The starting design was a nanobody modelled against bacterial 5-formyltetrahydrofolate cyclo-ligase, with its CDR2 loop resting on a hydrophobic patch and CDR3 running alongside the target's last strand.

Target: MQQHLIFQKSQSIACYLPREEEFNSMPMIQAIWRSGKKCYLPVLLPDRSLVFASYKINDALVPNRYNILEPENTERIPAQQLDLVLMPLVAFDENGGRLGMGGGYYDRTFAFTKKAVSTKPFLMGVAYALQQVDMLPQDEWDVVLDGIITELDCRQI

Starting nanobody: QVQLQESGGGLVQAGGSLRVSCAASGRTSDIIAMAWFRQAPGKEREFLAAMMLFGIIHYGDSVRGRFTISRDYAKNSVDLQLDGLRPEDTAVYYCAASLQGIRITDPESYDYWGQGTQVTVSS

Modelled complex:
């Protein structure tokens, strides 16, 4: 029930461009645009954190040093200004644990959400249902998901 | 508080196509998933396709590649394009809506149902 309220109320939404094995997020980007909401894509910073660049239809994309496409010369905002983050993952568990692609970019970028704050983005993992596992090992600095959406399921943790 | 109305059924020859539509009214902002099912006489309801938040789509195995689910944002409808129809596709086609968005292939997970539209495929 509460998942529809999160999308309904969110205006600044981070998504991602899917790599080969990630959930195909391209229809999600299009749905964000059709709803009249602002879409952002991650941009890698040298300190292994992310800022978020606005992404509109027909915006130019350029590869970074890891061959990941990023919007060219669009407005960038910090993670704290996002309402909702649709994040890729390799595996997830029922308690909101996630295994990312490595590098720790999302964990570093969203570490501020582990503090008791009144305004923070909702962290939604995006995955295929088969990517669920029983339990993932967690370090204390790992960021925990607030929700999961798959092709079969949408749920809050 | 959600009402669903199917339309677009009818009689078609094998190999033909039809488009069925599901118009939703009421508290439609509460819907997490909308789906199409069908039921032939004497059989259980069969999952065909669903669309969830963010345009996430899932198809049943028996119709993958032949049926296409889409949303018409102007009409606030979820449509199912039925291509390559065969006589075994003859059934009542039902639209359903889920407020939970869980187990979307299971008809028992759906909160609201339309009255159905008949699709009949002649040989």
């Amino acid at each position: 029930m509460q998942q529809h309220l999160i999308f309904q109320k969110s205006q600044s939404i981070a998504c991602y461009l899917p790599r080969e094995e990630e959930f195909n997020s391209m229809p999600m980007i299009q749905a964000i645009w059709r709803s009249g909401k602002k879409c952002y894509l991650p941009v890698l910073l040298p300190d292994r954190s992310l800022v978020f660049a606005s992404y509109k239809i027909n915006d130019a994309l350029v590869p970074n040093r890891y061959n990941i496409l990023e919007p060219e010369n669009t407005e960038r905002i910090p993670a704290q200004q996002l309402d909702l983050v649709l994040m890729p993952l390799v595996a997830f568990d029922e308690n909101g644990g996630r295994l990312g692609m490595g590098g720790g970019y999302y964990d570093r970028t969203f570490a501020f959400t582990k503090k008791a704050v009144s305004t923070k983005p909702f962290l939604m993992g995006v995955a295929y249902a088969l990517q669920q596992v029983d339990m993932l090992p967690q370090d204390e600095w790992d960021v925990v998901l607030d929700g999961i959406i798959t092709e079969l399921d949408c749920r809050q943790i | 508080q959600v009402q669903l109305q199917e339309s677009g059924g009818g009689l078609v020859q094998a190999g033909g196509s039809l488009r069925v539509s599901c118009a939703a009214s009421g508290r439609t902002s509460d819907i997490i998933a909308m789906a199409w099912f069908r039921q032939a006489p004497g059989k259980e309801r069969e999952f065909l396709a669903a669309m969830m938040l963010f345009g996430i789509i899932h198809y049943g195995d028996s119709v993958r590649g032949r049926f296409t689910i889409s949303r018409d944002y102007a009409k606030n409808s979820v449509d199912l394009q039925l291509d390559g129809l065969r006589p075994e596709d003859t059934a009542v086609y039902y639209c359903a809506a889920s407020l939970q968005g869980i187990r979307i292939t299971d008809p028992e997970s759906y909160d609201y149902w339309g009255q159905g539209t008949q699709v009949t495929v002649s040989s």

Numbering is sequential along each chain and follows no antibody scheme. In CDR2, Phe54 lay against target Phe7, Met28, Leu84, Leu86 and Ile149, with binder Met52, Ile56 and His58 covering the adjacent surface. In CDR3, Gly101 and Arg103 formed backbone hydrogen bonds with target Cys154 and Leu152, respectively. CDR1 reached target His4, and framework Tyr73 met target Arg34. All structures here were computed, and each outcome came from comparing predicted interfaces, with nothing measured.

The first design carried His58Ile/Leu99Arg and was, by the model's reckoning, a far weaker binder than the start. His58 had leaned on target Glu151 and Leu152, and Leu99 on target Met1. Losing the ring or adding a charge may have spoiled these contacts, but no reliable pose emerged to tell which.

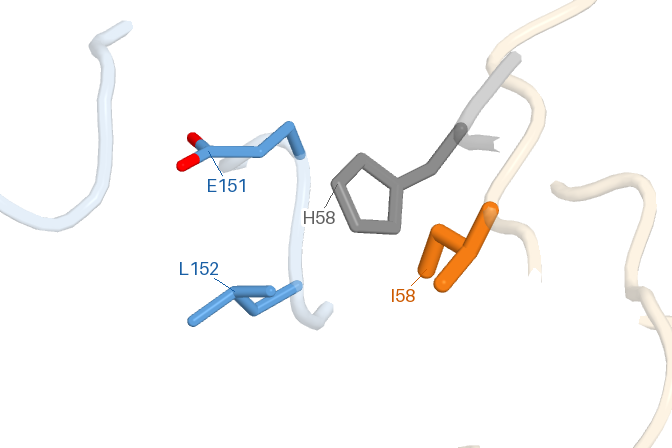
His58Ile beside target Glu151 and Leu152, with the old side chain gray, the new one orange and target residues blue. The close-ups each come from a single predicted structure, whose polar contacts are dashed; the description keeps to bonds found in a majority of the models.

Ile56Val/Gly101Pro was predicted to destabilize the complex greatly. Ile56 had nestled among target Phe23, Met28, Ile149 and Glu151, a space valine would fill less fully. Proline cannot donate a backbone hydrogen bond and might have disturbed the pairing with target Cys154. The model could not place this variant with confidence, and the start remained the current lead.

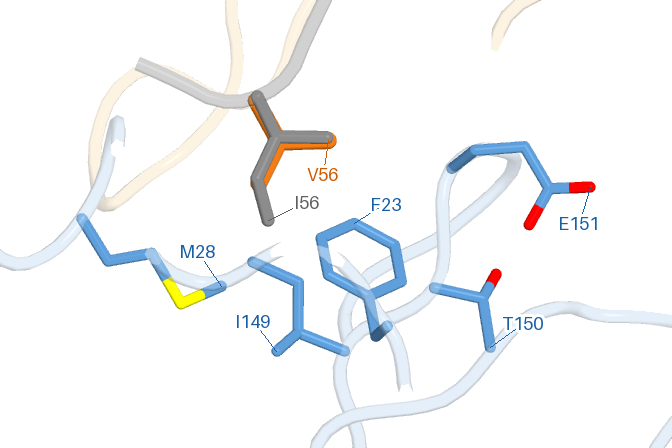
Ile56Val among target Phe23, Met28, Ile149 and Glu151.

With Gly101Pro/Ile102Val, the modelled grip on the target tightened. The backbone bond to target Cys154 passed from binder position 101 to Val102, leaving Pro101 only grazing the strand. Binder Ile31 gained a backbone bond to target Gln8, while binder Ile32 left target His4 and Arg103 lost its bond to target Leu152. The loop seems to have settled differently along the strand, so proline was acceptable in this setting. This became the current lead.

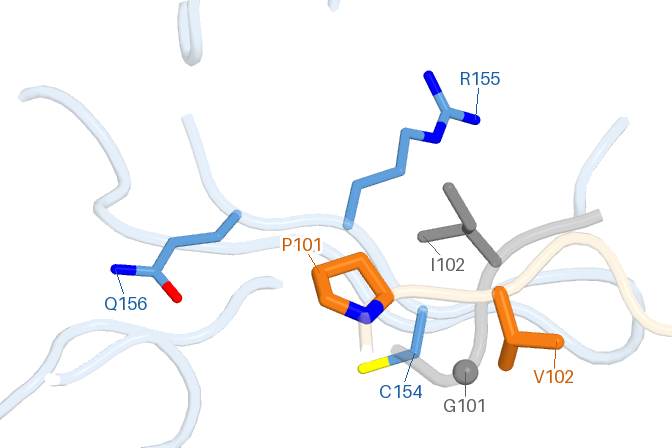
Gly101Pro/Ile102Val near target Cys154, Arg155 and Gln156, with the old binder laid onto the new pose.

The Ser29Gly/Ile56Leu design was computed to bind more weakly than the current lead. Binder positions 29 and 31 both lost their backbone bonds to target Gln8, and Leu56 exchanged target Glu151 for Met28. New CDR1 packing against target His4 and Leu5 apparently did not compensate. Glycine's flexibility or leucine's different branching could have been responsible.

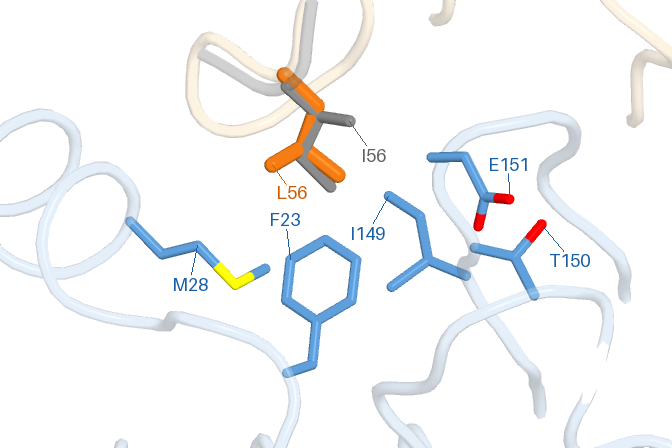
Ile56Leu with target Phe23, Met28, Ile149 and Glu151.

Leu53Phe/Pro101Asn destabilized the predicted complex. Phe53 kept leucine's contact with target Phe7 and added Ile149 and Cys154, while Asn101 lay against target Arg155 and bonded to the backbone of Gln156. These gains do not explain the result. The cost may have come from binder Ile31 losing its bond to target Gln8, or from giving up proline's rigidity.

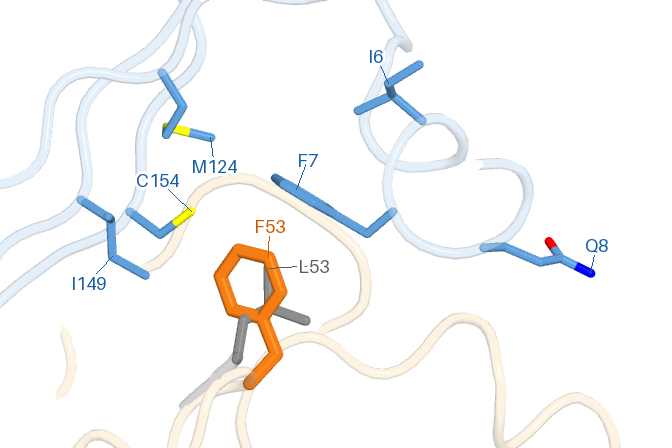
Leu53Phe near target Phe7, Ile149 and Cys154.

With Phe54Trp/Ile104Trp, the expected grip loosened sharply, and no trustworthy pose remained. In the current lead, Phe54 occupied the hydrophobic patch, and Ile104 held target Leu152 through both side-chain packing and a backbone bond. Tryptophan is also hydrophobic, but its double ring may have been too bulky at either site.

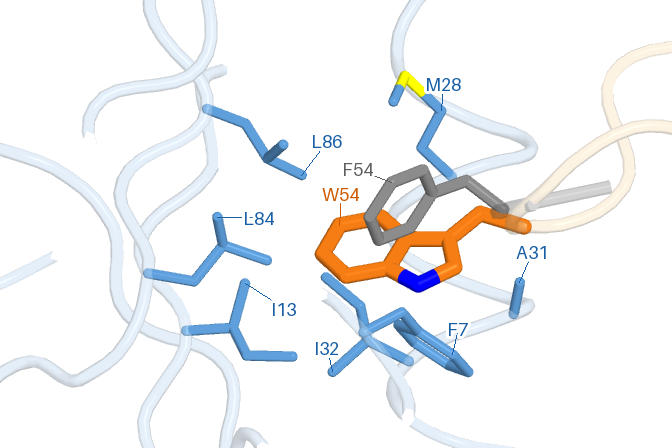
Phe54Trp among target Phe7, Met28, Leu84 and Leu86, with the variant laid onto the earlier design's pose.

The model judged Leu53Arg/Pro101Ala a far weaker binder than the current lead. The nanobody adopted a different pose, with Arg53 hydrogen-bonded to target Asn67 and Ala101 brushing target Leu61 and Val62. A charged side chain plausibly suited the old spot beside target Phe7 poorly, although the loss of proline could also have contributed.

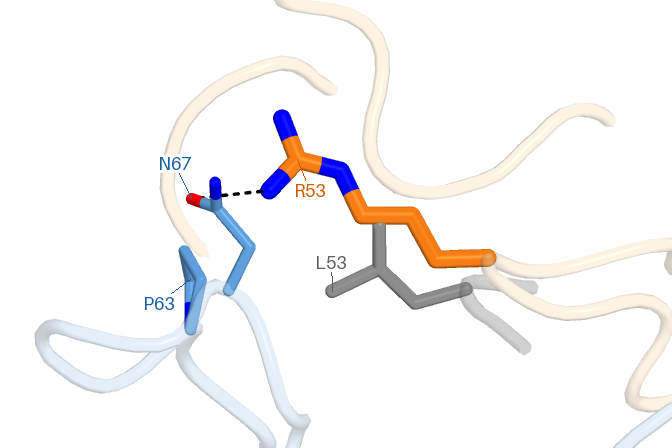
Leu53Arg near target Pro63 and Asn67, with the old binder laid onto the new pose.

Ile32Val/Ile104Asp severely destabilized the computed complex, leaving its arrangement uncertain. Binder Ile32 had rested on target Cys154, and valine would shorten that reach. Aspartate was the more drastic change chemically, putting a charge where Ile104 had covered the nonpolar side chain of target Leu152, but the two effects could not be separated.

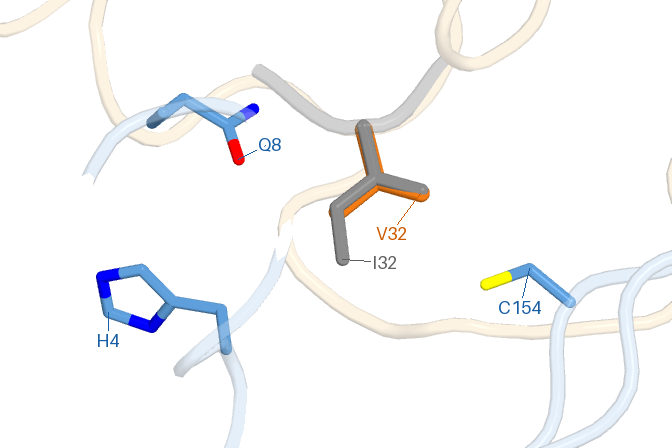
Binder Ile32Val near target His4, Gln8 and Cys154, with the variant laid onto the earlier design's pose.

The predicted grip of Asp30Ser/Arg103Trp was much looser, with no dependable placement on the target. Asp30 had only skimmed target His4 and Gln8, and Arg103 had been just as marginal beside target Leu152 and Asp153. Such light contacts do not account for so large a loss.

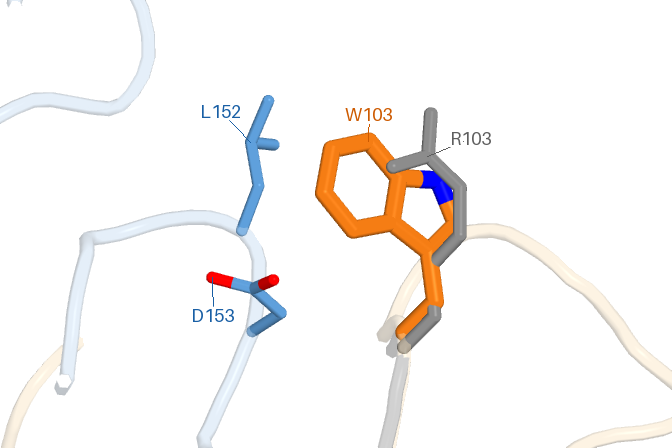
Arg103Trp beside target Leu152 and Asp153.

Phe54Trp/Ile104Leu was, in the model's estimate, a far weaker binder than the current lead, and its pose was unresolved. Leucine preserved the size and hydrophobicity of the residue facing target Leu152. Suspicion therefore fell again on tryptophan crowding the patch around target Leu84 and Leu86, though it was never tried alone.

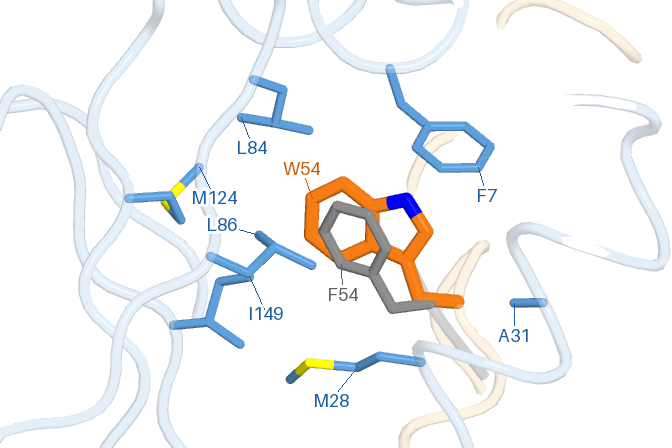
Phe54Trp with target Phe7, Met28, Leu84, Leu86 and Ile149.

Met52Thr/Phe54Ile was expected to destabilize the complex heavily, and it gave no convincing structure. Met52 had stretched along target Glu151 and Asp153, while Phe54 had spanned the patch from target Phe7 to Ile149. Both replacements are shorter and branch near the backbone, so they may have fallen short of those surfaces.

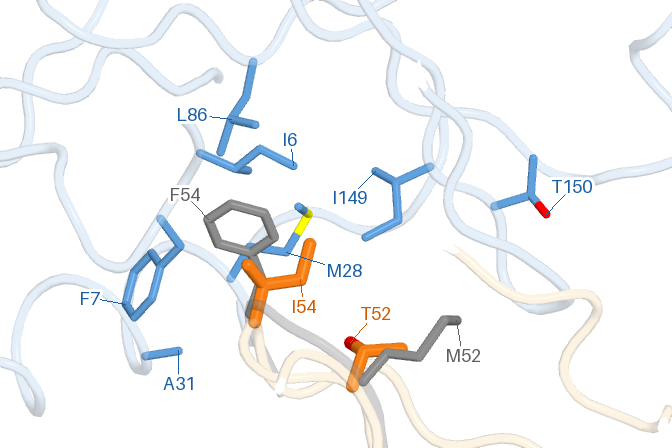
Met52Thr/Phe54Ile near target Phe7, Met28, Leu86 and Ile149, with the variant laid onto the earlier design's pose.

With Gly55Asp/Ile104Val, the computed grip tightened. Gly55 had scarcely reached target Ala31, whereas Asp55 sat against it and formed a salt bridge with target Arg34. Val104 kept both the packing and the backbone bond with target Leu152, and the backbone of binder Leu99 gained a bond to target His4. The charge pair is an appealing explanation, but the smaller valine may also have helped CDR3 settle. Both mutations were carried forward into the current lead.

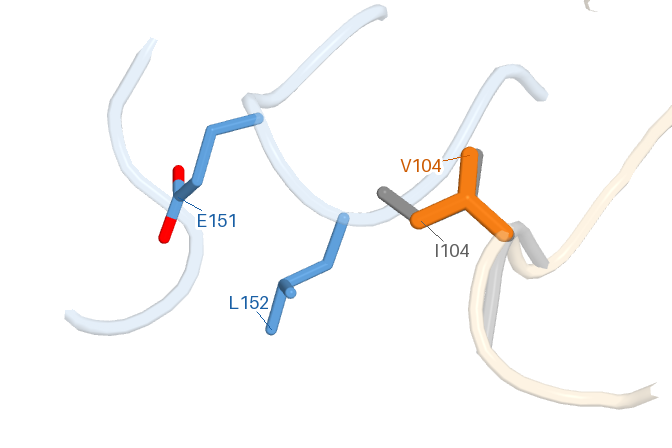
Ile104Val beside target Glu151 and Leu152.

By the model's reckoning, Val102Ile/Val104Ile was a weaker binder than the current lead. Ile104 engaged target Leu152 as valine had, but Ile102 lost the backbone bond to target Cys154. Binder Leu99 also let go of target His4, while binder Met52 picked up target Leu152. The added bulk may have kept CDR3 from lying close to the strand.

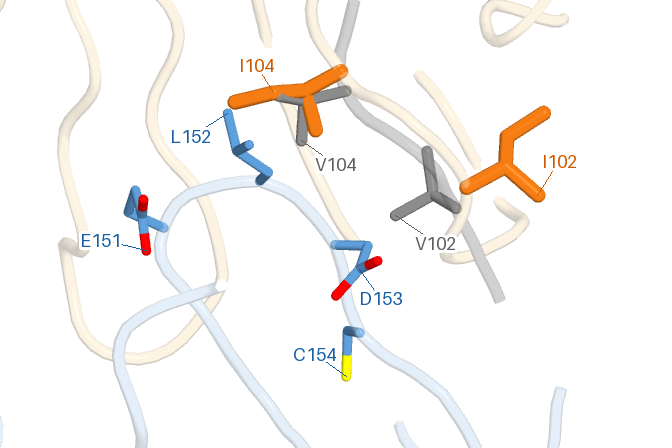
Val102Ile/Val104Ile along target Glu151, Leu152, Asp153 and Cys154.

Ile57Val/Leu99Lys left the predicted stability of the complex about unchanged. Binder residue 57 hardly met target Glu151 in either form, and Lys99 retained the bond to target His4. That bond used the binder's backbone, which probably explains why so different a side chain was tolerated. Neither mutation was kept.

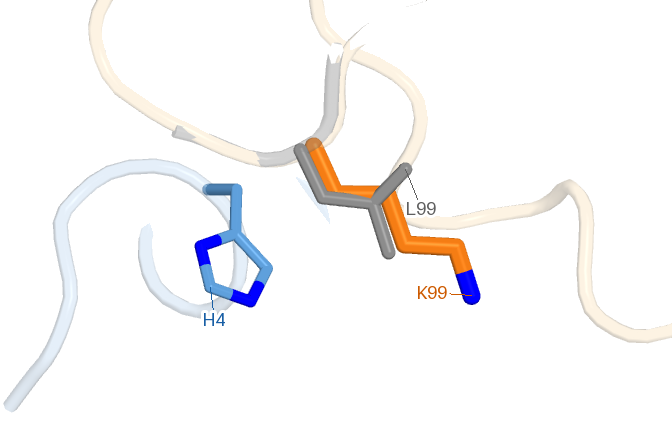
Leu99Lys beside target His4.

With Ser29Asp/Phe54Met, the modelled grip loosened. Asp29 lost serine's hydrogen bond to target Gln8. Met54 still touched target Phe7, Met28 and Leu86 but no longer reached target Ile32 or Leu84, suggesting that a flexible chain filled the patch less completely than a ring. Either loss could have mattered.

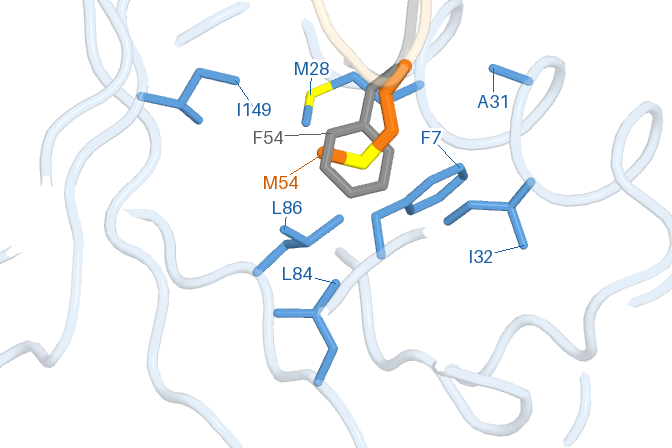
Phe54Met among target Phe7, Met28, Ile32, Leu84 and Leu86.

The best design overall was Gly55Asp/Gly101Pro/Ile102Val/Ile104Val, which had a confidently modelled interface and was predicted to bind better than the start.

Final nanobody: QVQLQESGGGLVQAGGSLRVSCAASGRTSDIIAMAWFRQAPGKEREFLAAMMLFDIIHYGDSVRGRFTISRDYAKNSVDLQLDGLRPEDTAVYYCAASLQPVRVTDPESYDYWGQGTQVTVSS

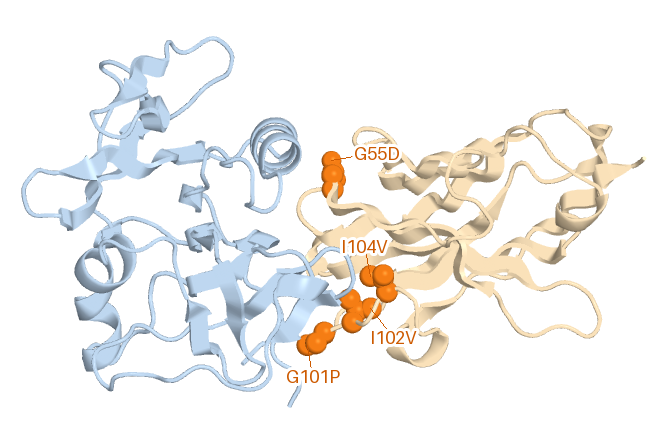
The whole final complex, with the target pale blue, the binder pale orange and side chains that differ from the start as orange spheres.

Taken together, the predictions favored a binder centered on the target's hydrophobic patch, with phenylalanine at position 54, leucine at 53 against target Phe7, and isoleucine at 56 against target Phe23, Met28 and Ile149. Around that core, the preferred design had an acidic residue at 55 facing target Arg34, serine at 29 bonding to target Gln8, and Met52 and His58 covering the target's Glu151 to Asp153 stretch. In CDR3, the predictions favored proline at 101 with compact valines at 102 and 104, whose backbones paired with target Cys154 and Leu152. Binder positions 57 and 99 appeared more forgiving.

Because mutations came in pairs, the changes to avoid are inferences: a larger or nonaromatic residue at binder position 54, charge at 53 or 104, extra bulk at 102 or 104, and anything that costs CDR1 its bonding to target Gln8 or pulls CDR3 away from the target's last strand.